Target: four-helix bundle copper-binding protein from Micrococcales (the sequence may be one domain of it).

Target sequence: MLTSSGNAGIPATIRSWAMPSVFRHTSPGYHELVCAPHRPSCAPHHRMKEQYMHTVEQMLDTYPKDLGGIDRAKLTECIQACFECAQTCTACADACLSEDKVADLTQCIRANLDCADICTTTGSALSRHTGYDANVTRALLEACATACTSCGDSCEQHASMHEHCRICAEACRRCERACRELISSLT

Starting nanobody sequence: QVQLQESGGGLVQAGGSLRLSCTYSGQTDFIRYMGWFRQAPGKERETVATIRLKNGNTQYADAVKGRFTISRDNAKDTVYLEMNSLKPEDTAVYYCASGFLSLRESDMDNWGQGTQVTVSS

The predicted pose of the binder on its target:
Amino acid sequence: MLTSSGNAGIPATIRSWAMPSVFRHTSPGYHELVCAPHRPSCAPHHRMKEQYMHTVEQMLDTYPKDLGGIDRAKLTECIQACFECAQTCTACADACLSEDKVADLTQCIRANLDCADICTTTGSALSRHTGYDANVTRALLEACATACTSCGDSCEQHASMHEHCRICAEACRRCERACRELISSLT
Amino acid sequence: QVQLQESGGGLVQAGGSLRLSCTYSGQTDFIRYMGWFRQAPGKERETVATIRLKNGNTQYADAVKGRFTISRDNAKDTVYLEMNSLKPEDTAVYYCASGFLSLRESDMDNWGQGTQVTVSS
């Protein structure tokens, strides 16, 4: 028999994780380092950005070799959009399976599953830089953009009836744009 | 970048009709959605009508449904707003906008400078 006496401290731990001035700040570090409002010493925005940078950006910043002339902002956005789209598409496919009229959603489910797979692969390949092969990278980005277009179009057809389809369509649009913008920046 | 140019605004009597045009140019591969938005004096900007460029599907604000028609002419890179049965409450600056992420006003990436529509009673 397990006794759980004395471990009620969990709430305090949870409180400390959310402790950044929840009432004034929706996320830690957005506005804390405020000093004289119009002075250069209030450039806490630089430090705040580093505190809340997505790990994608942190991994690029700490990469042990020169990443060359690739557009860092577009690369960061594309990696983030790919993984978010992959998660959203796999969740949307499953949500579609649970709808009463699932038979009307079979093509949408298939498009979501394909898009999730392609976006996962693309995000993973974009996160790697050893032995970079521009031809492979461009081919993946083109496939991912195409998959996101098809999936976005399919989900949009159902967006008025199923909120998860609307959310997924928008994630696909973000990822499609990110892929095409990154492609355009490749020399 | 995407450039948008509106035209066709003016003064019109209540019950009358007007046609707005919006010509788009530049990086048009990054335009999926377009729309007309309006802002009356002292009011927040609001959606009037939107269109998906690929398939022509449209959406309208309740206040203009049945009176306004958004349409496209892909050969001329132009989107139109046909406004019929105009009412004084339709008086506003009308803006054309384009976007890629969604039809929502907050996701529009590029905006025209606006054209005044005035409907006199």

Both the structures and the changes in binding described here are what a computational model predicts, not what anyone has observed. Residues are numbered sequentially along each chain.

## Step 1: R52->Q and F100->I

This step combined R52->Q in the binder's CDR2 with F100->I in its CDR3. With both in place, affinity for the target was predicted to decrease sharply, so the starting design remained the best design so far.

In that design, binder R52 packed on the target's E156 and formed a salt bridge with it, while binder F100 packed on the target's R173, E176 and R177. The model could not place the double variant reliably, so there were no new contacts to read. Glutamine gives up the positive charge and isoleucine gives up the aromatic ring; either loss may have mattered, and the pair does not say which.

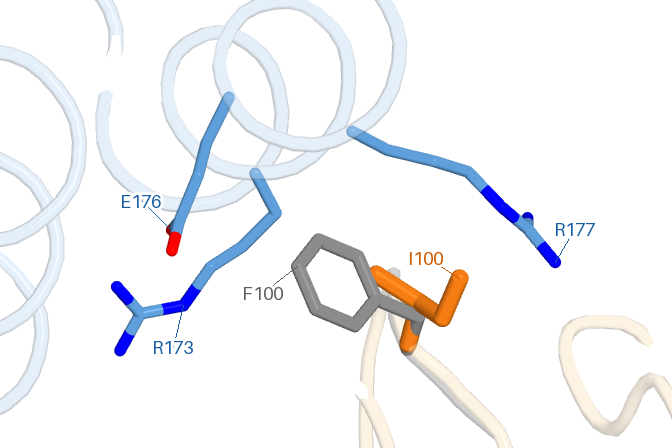
Close-up of F100->I laid onto the earlier design's pose, with the old side chain gray, the new one orange and target residues R173, E176 and R177 blue. Only one of the repeated predictions is pictured each time, with dashes for its possible hydrogen bonds; a bond that most other predictions lack is treated as absent in the text.

## Step 2: R32->H and R52->Y

Here R32->H in CDR1 was paired with R52->Y in CDR2. The predicted effect was neutral for binding, and the best design so far was kept.

Binder R32 had formed salt bridges with the target's D153 and E176 while packing on R173, a residue of like charge. H32 still packed on R173 and made an H-bond to E176. Y52 kept the packing on E156 and replaced the salt bridge there with H-bonds to D153 and R173. The binder also shifted: K54 now packed on D153, and F30 lost its packing on E181. The level result probably reflects an exchange of charged contacts for polar and aromatic ones, though opposite effects of the two mutations could also have cancelled.

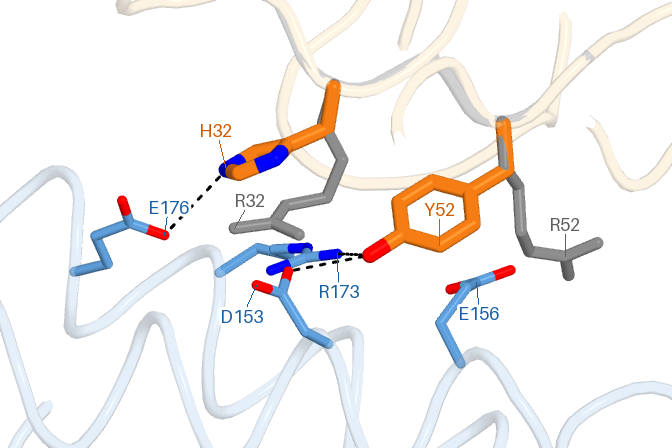
Close-up of R32->H and R52->Y, with the old binder laid onto the new pose and target residues D153, E156, R173 and E176 shown.

## Step 3: R32->K and F100->P

R32->K in CDR1 was joined by F100->P in CDR3. The variant's affinity for the target was estimated to be far lower than that of the best design so far, which stayed unchanged.

Lysine keeps the positive charge that binder R32 held near the target's D153 and E176. Proline, by contrast, has no aromatic ring to pack on R173, E176 and R177 as F100 did. The model gave no dependable placement for this variant. Losing the ring is a plausible cause, but the pair alone could not settle the matter.

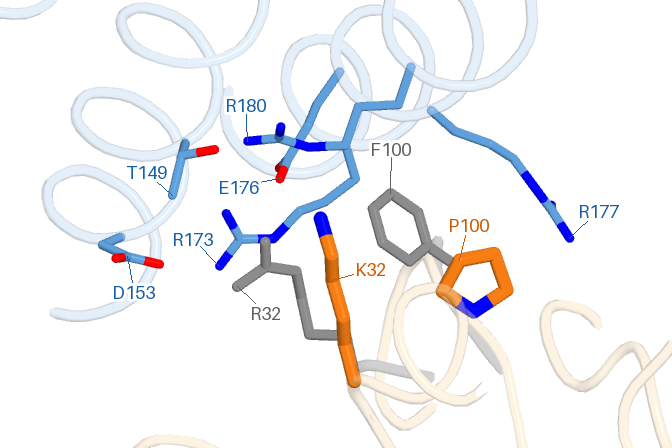
Close-up of R32->K and F100->P laid onto the earlier design's pose, with target residues T149, D153, R173, E176, R177 and R180 shown.

## Step 4: R32->K

This step made R32->K in CDR1 alone. Given this mutation, the binder was predicted to bind the target better, and K32 was carried forward in the new best design so far.

K32 kept the salt bridge with the target's E176 and the packing on R173, but the salt bridge with D153 was gone. It also remained close to the like charge of R173, and the binder's pose shifted. A lost salt bridge does not explain a gain, so these contacts leave the improvement unaccounted for. The result does shed light on the previous step: since R32->K was favorable by itself, the damage there points to F100->P, or to its combination with K32.

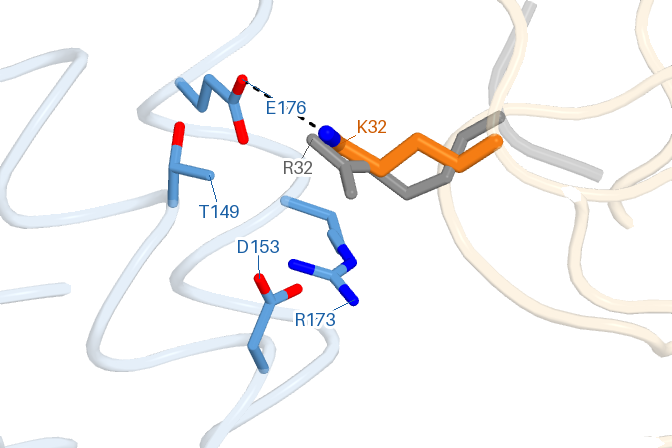
Close-up of R32->K, with target residues T149, D153, R173 and E176 shown.

## Step 5: R104->E

R104->E reversed the charge of a CDR3 side chain. The model's verdict was a worse binder, and the best design so far was retained.

Binder R104 had formed a salt bridge with the target's E170, despite sitting near the like charge of R166. E104 held no lasting contact with the target, and the pose shifted. The likely reason is electrostatic: a negative side chain cannot replace arginine's attraction to E170.

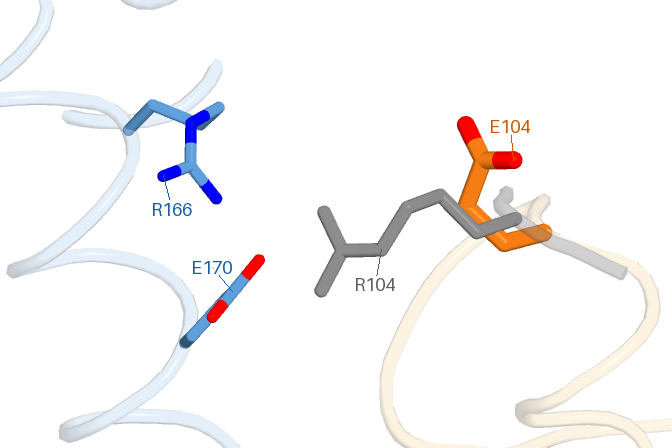
Close-up of R104->E, with target residues R166 and E170 shown.

## Step 6: F100->D and S102->H

Two CDR3 mutations, F100->D and S102->H, were made together. Affinity for the target was predicted to drop steeply, and the best design so far did not change.

Binder F100 had packed on the target's R173, E176 and R177, whereas S102 had only a marginal contact with E170. No trustworthy pose emerged for the double variant. Aspartate's charge might seem suited to nearby arginines, but it is small and lacks the aromatic surface of phenylalanine, which may be why it failed. A contribution from H102 cannot be excluded.

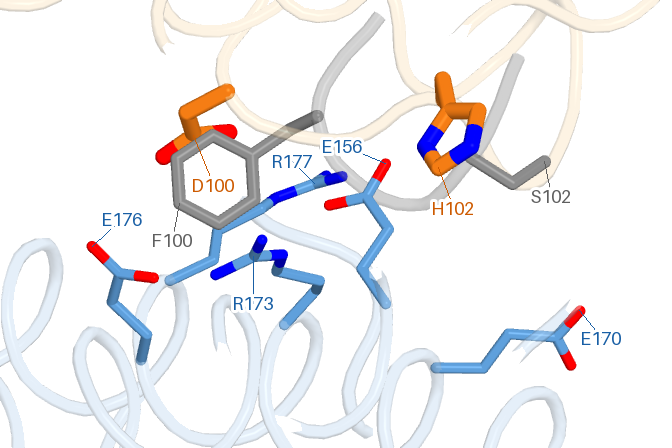
Close-up of F100->D and S102->H, with target residues E156, E170, R173, E176 and R177 shown.

## Step 7: F30->W and L53->I

F30->W in CDR1 was combined with L53->I in CDR2. The predicted effect was favorable for binding, and both mutations were carried forward alongside K32.

Binder F30 had packed on the target's R177, R180 and E181. W30 kept the packing on the two arginines but not on E181. Position 53 had no lasting target contact before or after, and the pose shifted. Tryptophan's larger aromatic surface may suit the arginine side chains better, but the pair was never separated, so I53 could have had an indirect share in the gain.

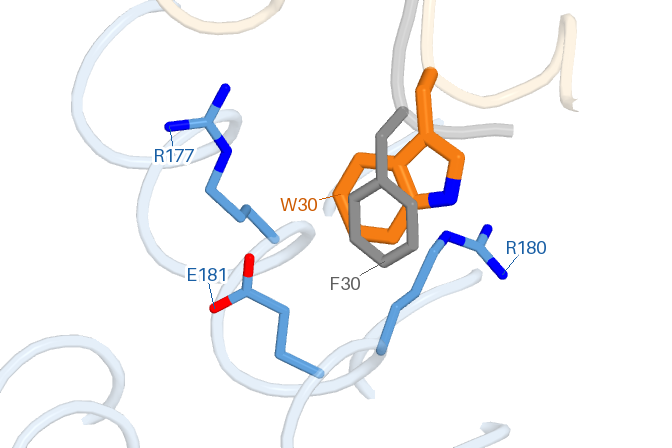
Close-up of F30->W, with target residues R177, R180 and E181 shown.

## Step 8: R52->N and F100->K

R52->N in CDR2 was tried with F100->K in CDR3. The variant's affinity was estimated to be far lower than that of the best design so far, which was kept.

Binder R52 had packed on the target's E156 and paired with its charge; asparagine is shorter and neutral. Binder F100 had packed against R173, E176 and R177, and lysine brings a positive charge to a place where two of those three residues are already positive. The model found no reliable placement. Repulsion and the loss of the ring at position 100 are reasonable suspects, but N52 may have contributed.

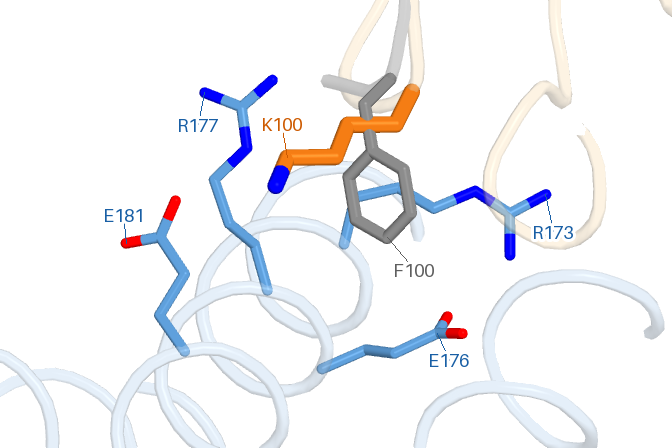
Close-up of F100->K laid onto the earlier design's pose, with target residues R173, E176, R177 and E181 shown.

## Step 9: R104->A

R104->A cut a CDR3 side chain back to a methyl group. With this mutation the binder was predicted to bind the target worse, so R104 stayed in the best design so far.

The salt bridge between binder R104 and the target's E170 disappeared, as did the nearby like charge of R166. A104 made no lasting contact, and the pose shifted. Alanine removes the positive charge without adding a negative one, so the loss of attraction to E170 appears costly even without new repulsion.

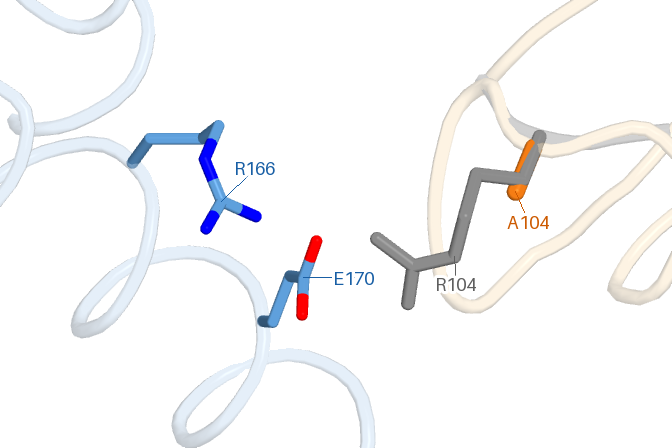
Close-up of R104->A, with target residues R166 and E170 shown.

## Step 10: Y33->D

Y33->D replaced an aromatic CDR1 residue with a small acidic one. The prediction was a much worse binder, and the best design so far was unchanged.

Binder Y33 had packed on the target's E156 and made H-bonds to E156 and R173. The model could not position the D33 variant with confidence. Aspartate lacks the ring and would bring a negative charge toward E156, so lost packing and like-charge repulsion together offer a likely explanation.

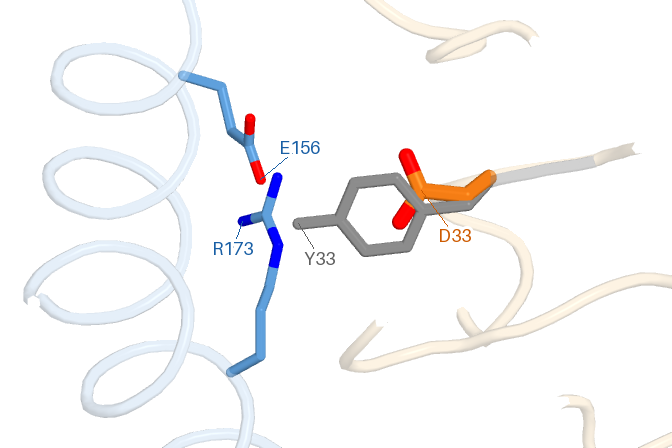
Close-up of Y33->D laid onto the earlier design's pose, with target residues E156 and R173 shown.

## Step 11: L101->Y and D109->T

Two CDR3 positions changed here, through L101->Y and D109->T. Affinity for the target was predicted to fall greatly, and neither mutation was kept.

Y101 still packed on the target's R173, R174 and R177, as L101 had, and added an H-bond to R177. T109, being neutral, lost the salt bridge that binder D109 had formed with R177. The pose also shifted. The lost charge pairing may have contributed, but the contacts do not fully explain so large a drop, nor do they separate the two mutations.

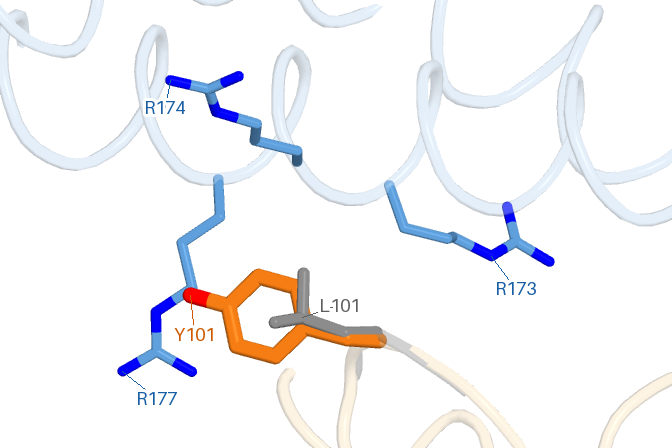
Close-up of L101->Y, with target residues R173, R174 and R177 shown.

## Step 12: Y33->I and F100->Y

Y33->I in CDR1 was paired with F100->Y in CDR3. The predicted effect was strongly unfavorable for binding, and the best design so far stood.

Binder Y33 had packed on the target's E156 and made H-bonds to E156 and R173; isoleucine has neither a ring nor a polar group. At position 100, tyrosine keeps the ring that packed on R173, E176 and R177 but adds a hydroxyl. No dependable pose was obtained. Loss of the ring at position 33 is one plausible cause, although Y100 could also have been harmful.

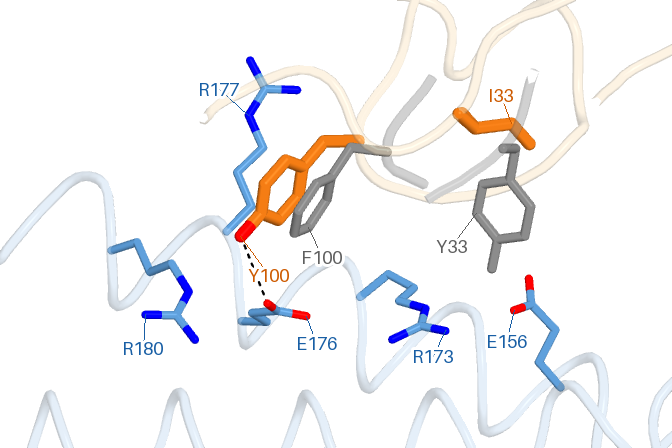
Close-up of F100->Y and Y33->I, with target residues E156, R173, E176, R177 and R180 shown.

## Step 13: R52->F and L103->P

R52->F in CDR2 was made together with L103->P in CDR3. The variant's affinity for the target was estimated to be higher than that of the best design so far, and both mutations were carried forward.

Binder R52 had packed on the target's E156 and formed a salt bridge with it. F52 gave up the charge pairing but packed on both D153 and E156. Position 103 had no lasting target contact before or after. The pose shifted, the backbone of D29 gained an H-bond to R180, and K32 came near the like charge of R180. Broader packing by the aromatic ring may have outweighed the lost salt bridge, though P103's share remains unknown.

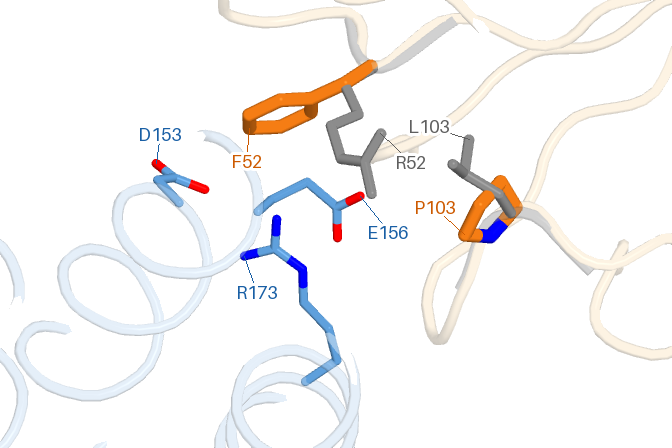
Close-up of R52->F and L103->P, with the old binder laid onto the new pose and target residues D153, E156 and R173 shown.

## Step 14: W30->F and F52->R

W30->F in CDR1 and F52->R in CDR2 restored the starting residues at two positions. With both, the binder was predicted to bind the target much worse, so W30 and F52 were retained.

F30 packed on the target's R177 and R180 and regained E181. R52 formed salt bridges with D153 and E156 but lay close to the like charge of R173. D109 gained a salt bridge with R177, while the D29 backbone H-bond to R180 was lost and K32 moved away from R180. More salt bridges therefore did not mean better predicted binding. The smaller ring at position 30 and the repulsion near R173 may both have counted, but they were not tested apart.

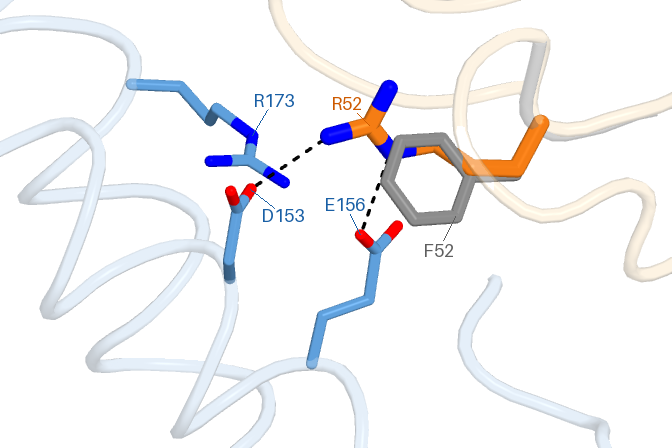
Close-up of F52->R, with the old binder laid onto the new pose and target residues D153, E156 and R173 shown.

## Step 15: N57->R and L101->I

N57->R in CDR2 was combined with L101->I in CDR3. The model foresaw no real change in binding, and the best design so far was kept.

Binder N57 had touched the target's E156 and Q157 only lightly. R57 packed on Q157 and made an H-bond to S160. I101 packed on R173, R174 and R177, just as L101 had, and D109 gained a salt bridge with R177. Leucine and isoleucine are similar in size and both nonpolar, which fits the unchanged packing. The added contacts brought no predicted net benefit, and the contacts do not show why.

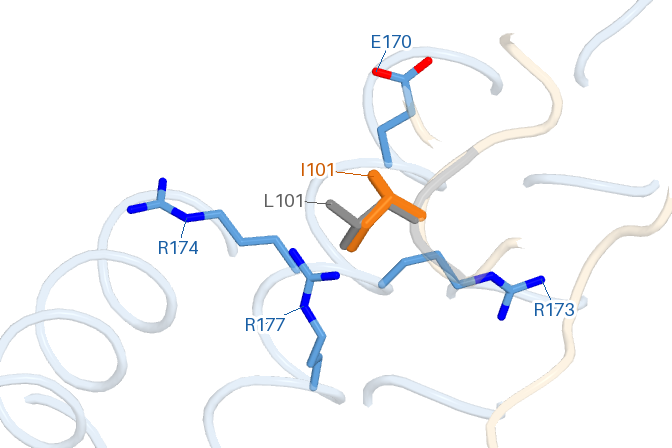
Close-up of L101->I, with the old binder laid onto the new pose and target residues E170, R173, R174 and R177 shown.

## Step 16: F52->E and F100->W

F52->E in CDR2 was paired with F100->W in CDR3. Affinity for the target was predicted to decrease severely, and the best design so far was unaltered.

Binder F52 had packed on the target's acidic D153 and E156, where glutamate would bring a third negative charge. Binder F100 had packed on R173, E176 and R177; tryptophan is also aromatic, but larger. The model reached no reliable placement. Charge repulsion around position 52 is a sensible suspect, yet a poor fit of W100 is equally possible.

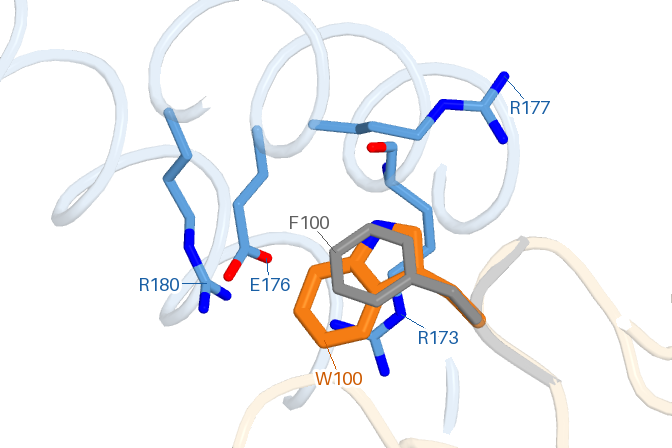
Close-up of F100->W laid onto the earlier design's pose, with target residues R173, E176, R177 and R180 shown.

## Step 17: Y33->F

Y33->F removed only the hydroxyl from a CDR1 tyrosine. The predicted effect was neutral for binding, and Y33 remained in the best design so far.

The H-bonds from binder Y33 to the target's E156 and R173 were lost, but F33 packed on both residues, where Y33 had packed on E156 alone. The ring therefore seems to matter more here than the hydroxyl, with the extra packing perhaps making up for the missing H-bonds.

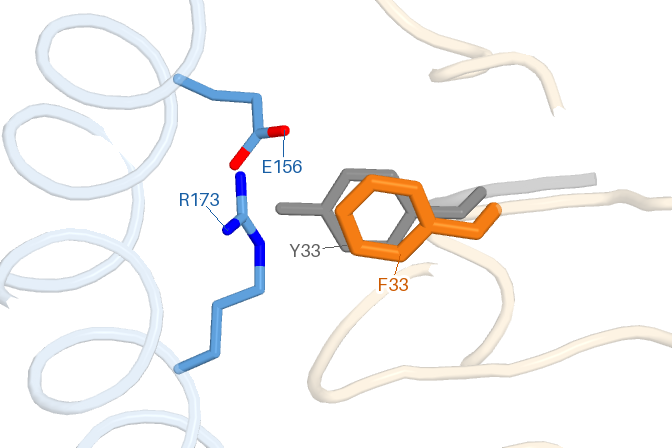
Close-up of Y33->F, with target residues E156 and R173 shown.

## Step 18: W30->D and F52->E

W30->D in CDR1 was made with F52->E in CDR2. The variant's affinity was estimated to be far lower than that of the best design so far, and neither mutation was kept.

D30 had only a slight contact with the target's R177, in place of W30's packing on R177 and R180. E52 packed on E156 and formed a salt bridge with R173, but sat near the like charge of D153. The side chain of N57 gained an H-bond to the backbone of E156, and D109 gained a salt bridge with R177. The D29 backbone H-bond to R180 was lost, and K32 was no longer near R180. Losing two aromatic side chains probably outweighed the new polar contacts, though the share of each is unknown.

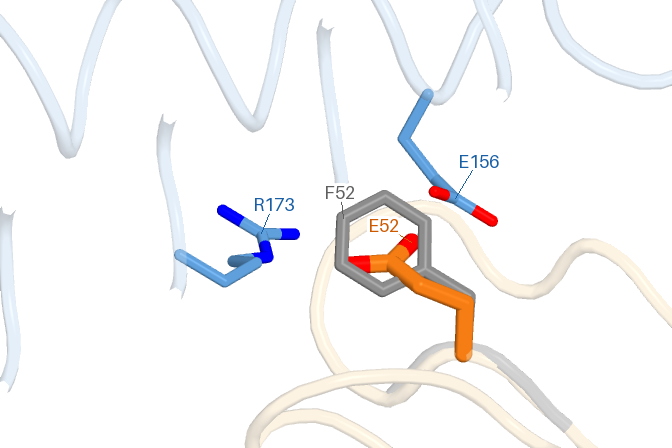
Close-up of F52->E, with the old binder laid onto the new pose and target residues E156 and R173 shown.

## The best design and what this target wants

The best design overall was the one reached at step 13. It carries F30->W, R32->K, R52->F, L53->I and L103->P, and its predicted affinity is far higher than that of the starting design.

Final nanobody sequence: QVQLQESGGGLVQAGGSLRLSCTYSGQTDWIKYMGWFRQAPGKERETVATIFIKNGNTQYADAVKGRFTISRDNAKDTVYLEMNSLKPEDTAVYYCASGFLSPRESDMDNWGQGTQVTVSS

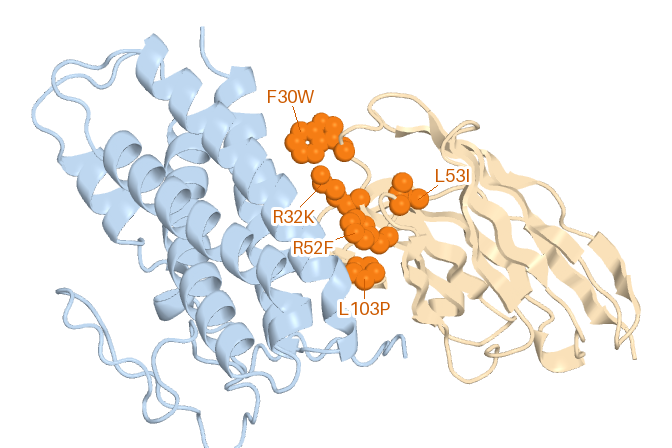
The whole final complex, with the target in pale blue, the binder in pale orange and the side chains that differ from the start as orange spheres.

The target offers a helical surface where arginines (R173, R174, R177, R180) lie among acids (D153, E156, E170, E176). The predictions favor meeting it with aromatic side chains supported by a few well-placed positive charges.

In CDR1, they favor tryptophan at position 30, packed on R177 and R180, although its gain came together with I53. Position 33 appears to need an aromatic ring: phenylalanine served as well as tyrosine, while aspartate was strongly unfavorable. At position 32, lysine was favored over arginine on its own, pairing with E176.

In CDR2, phenylalanine at position 52 is favored beside D153 and E156, with the reservation that it arrived with P103. Glutamine, asparagine and glutamate there appeared only in failed pairs, so their separate effects are uncertain. K54 forms a salt bridge with D153 but was never varied.

In CDR3, F100 looks hard to replace. Isoleucine, proline, aspartate, lysine, tyrosine and tryptophan all appeared in variants predicted to be far worse, with the case against proline the clearest because its partner was favorable alone. Position 101 seems to accept leucine or isoleucine against the arginines. R104 should keep its positive charge facing E170, since both alanine and glutamate weakened predicted binding.

What to avoid, on these predictions, is an acid at position 33 or 104, the loss of the ring at position 100, and the assumption that more salt bridges or H-bonds bring tighter binding. Several variants gained such contacts and were still predicted to be no better, or much worse.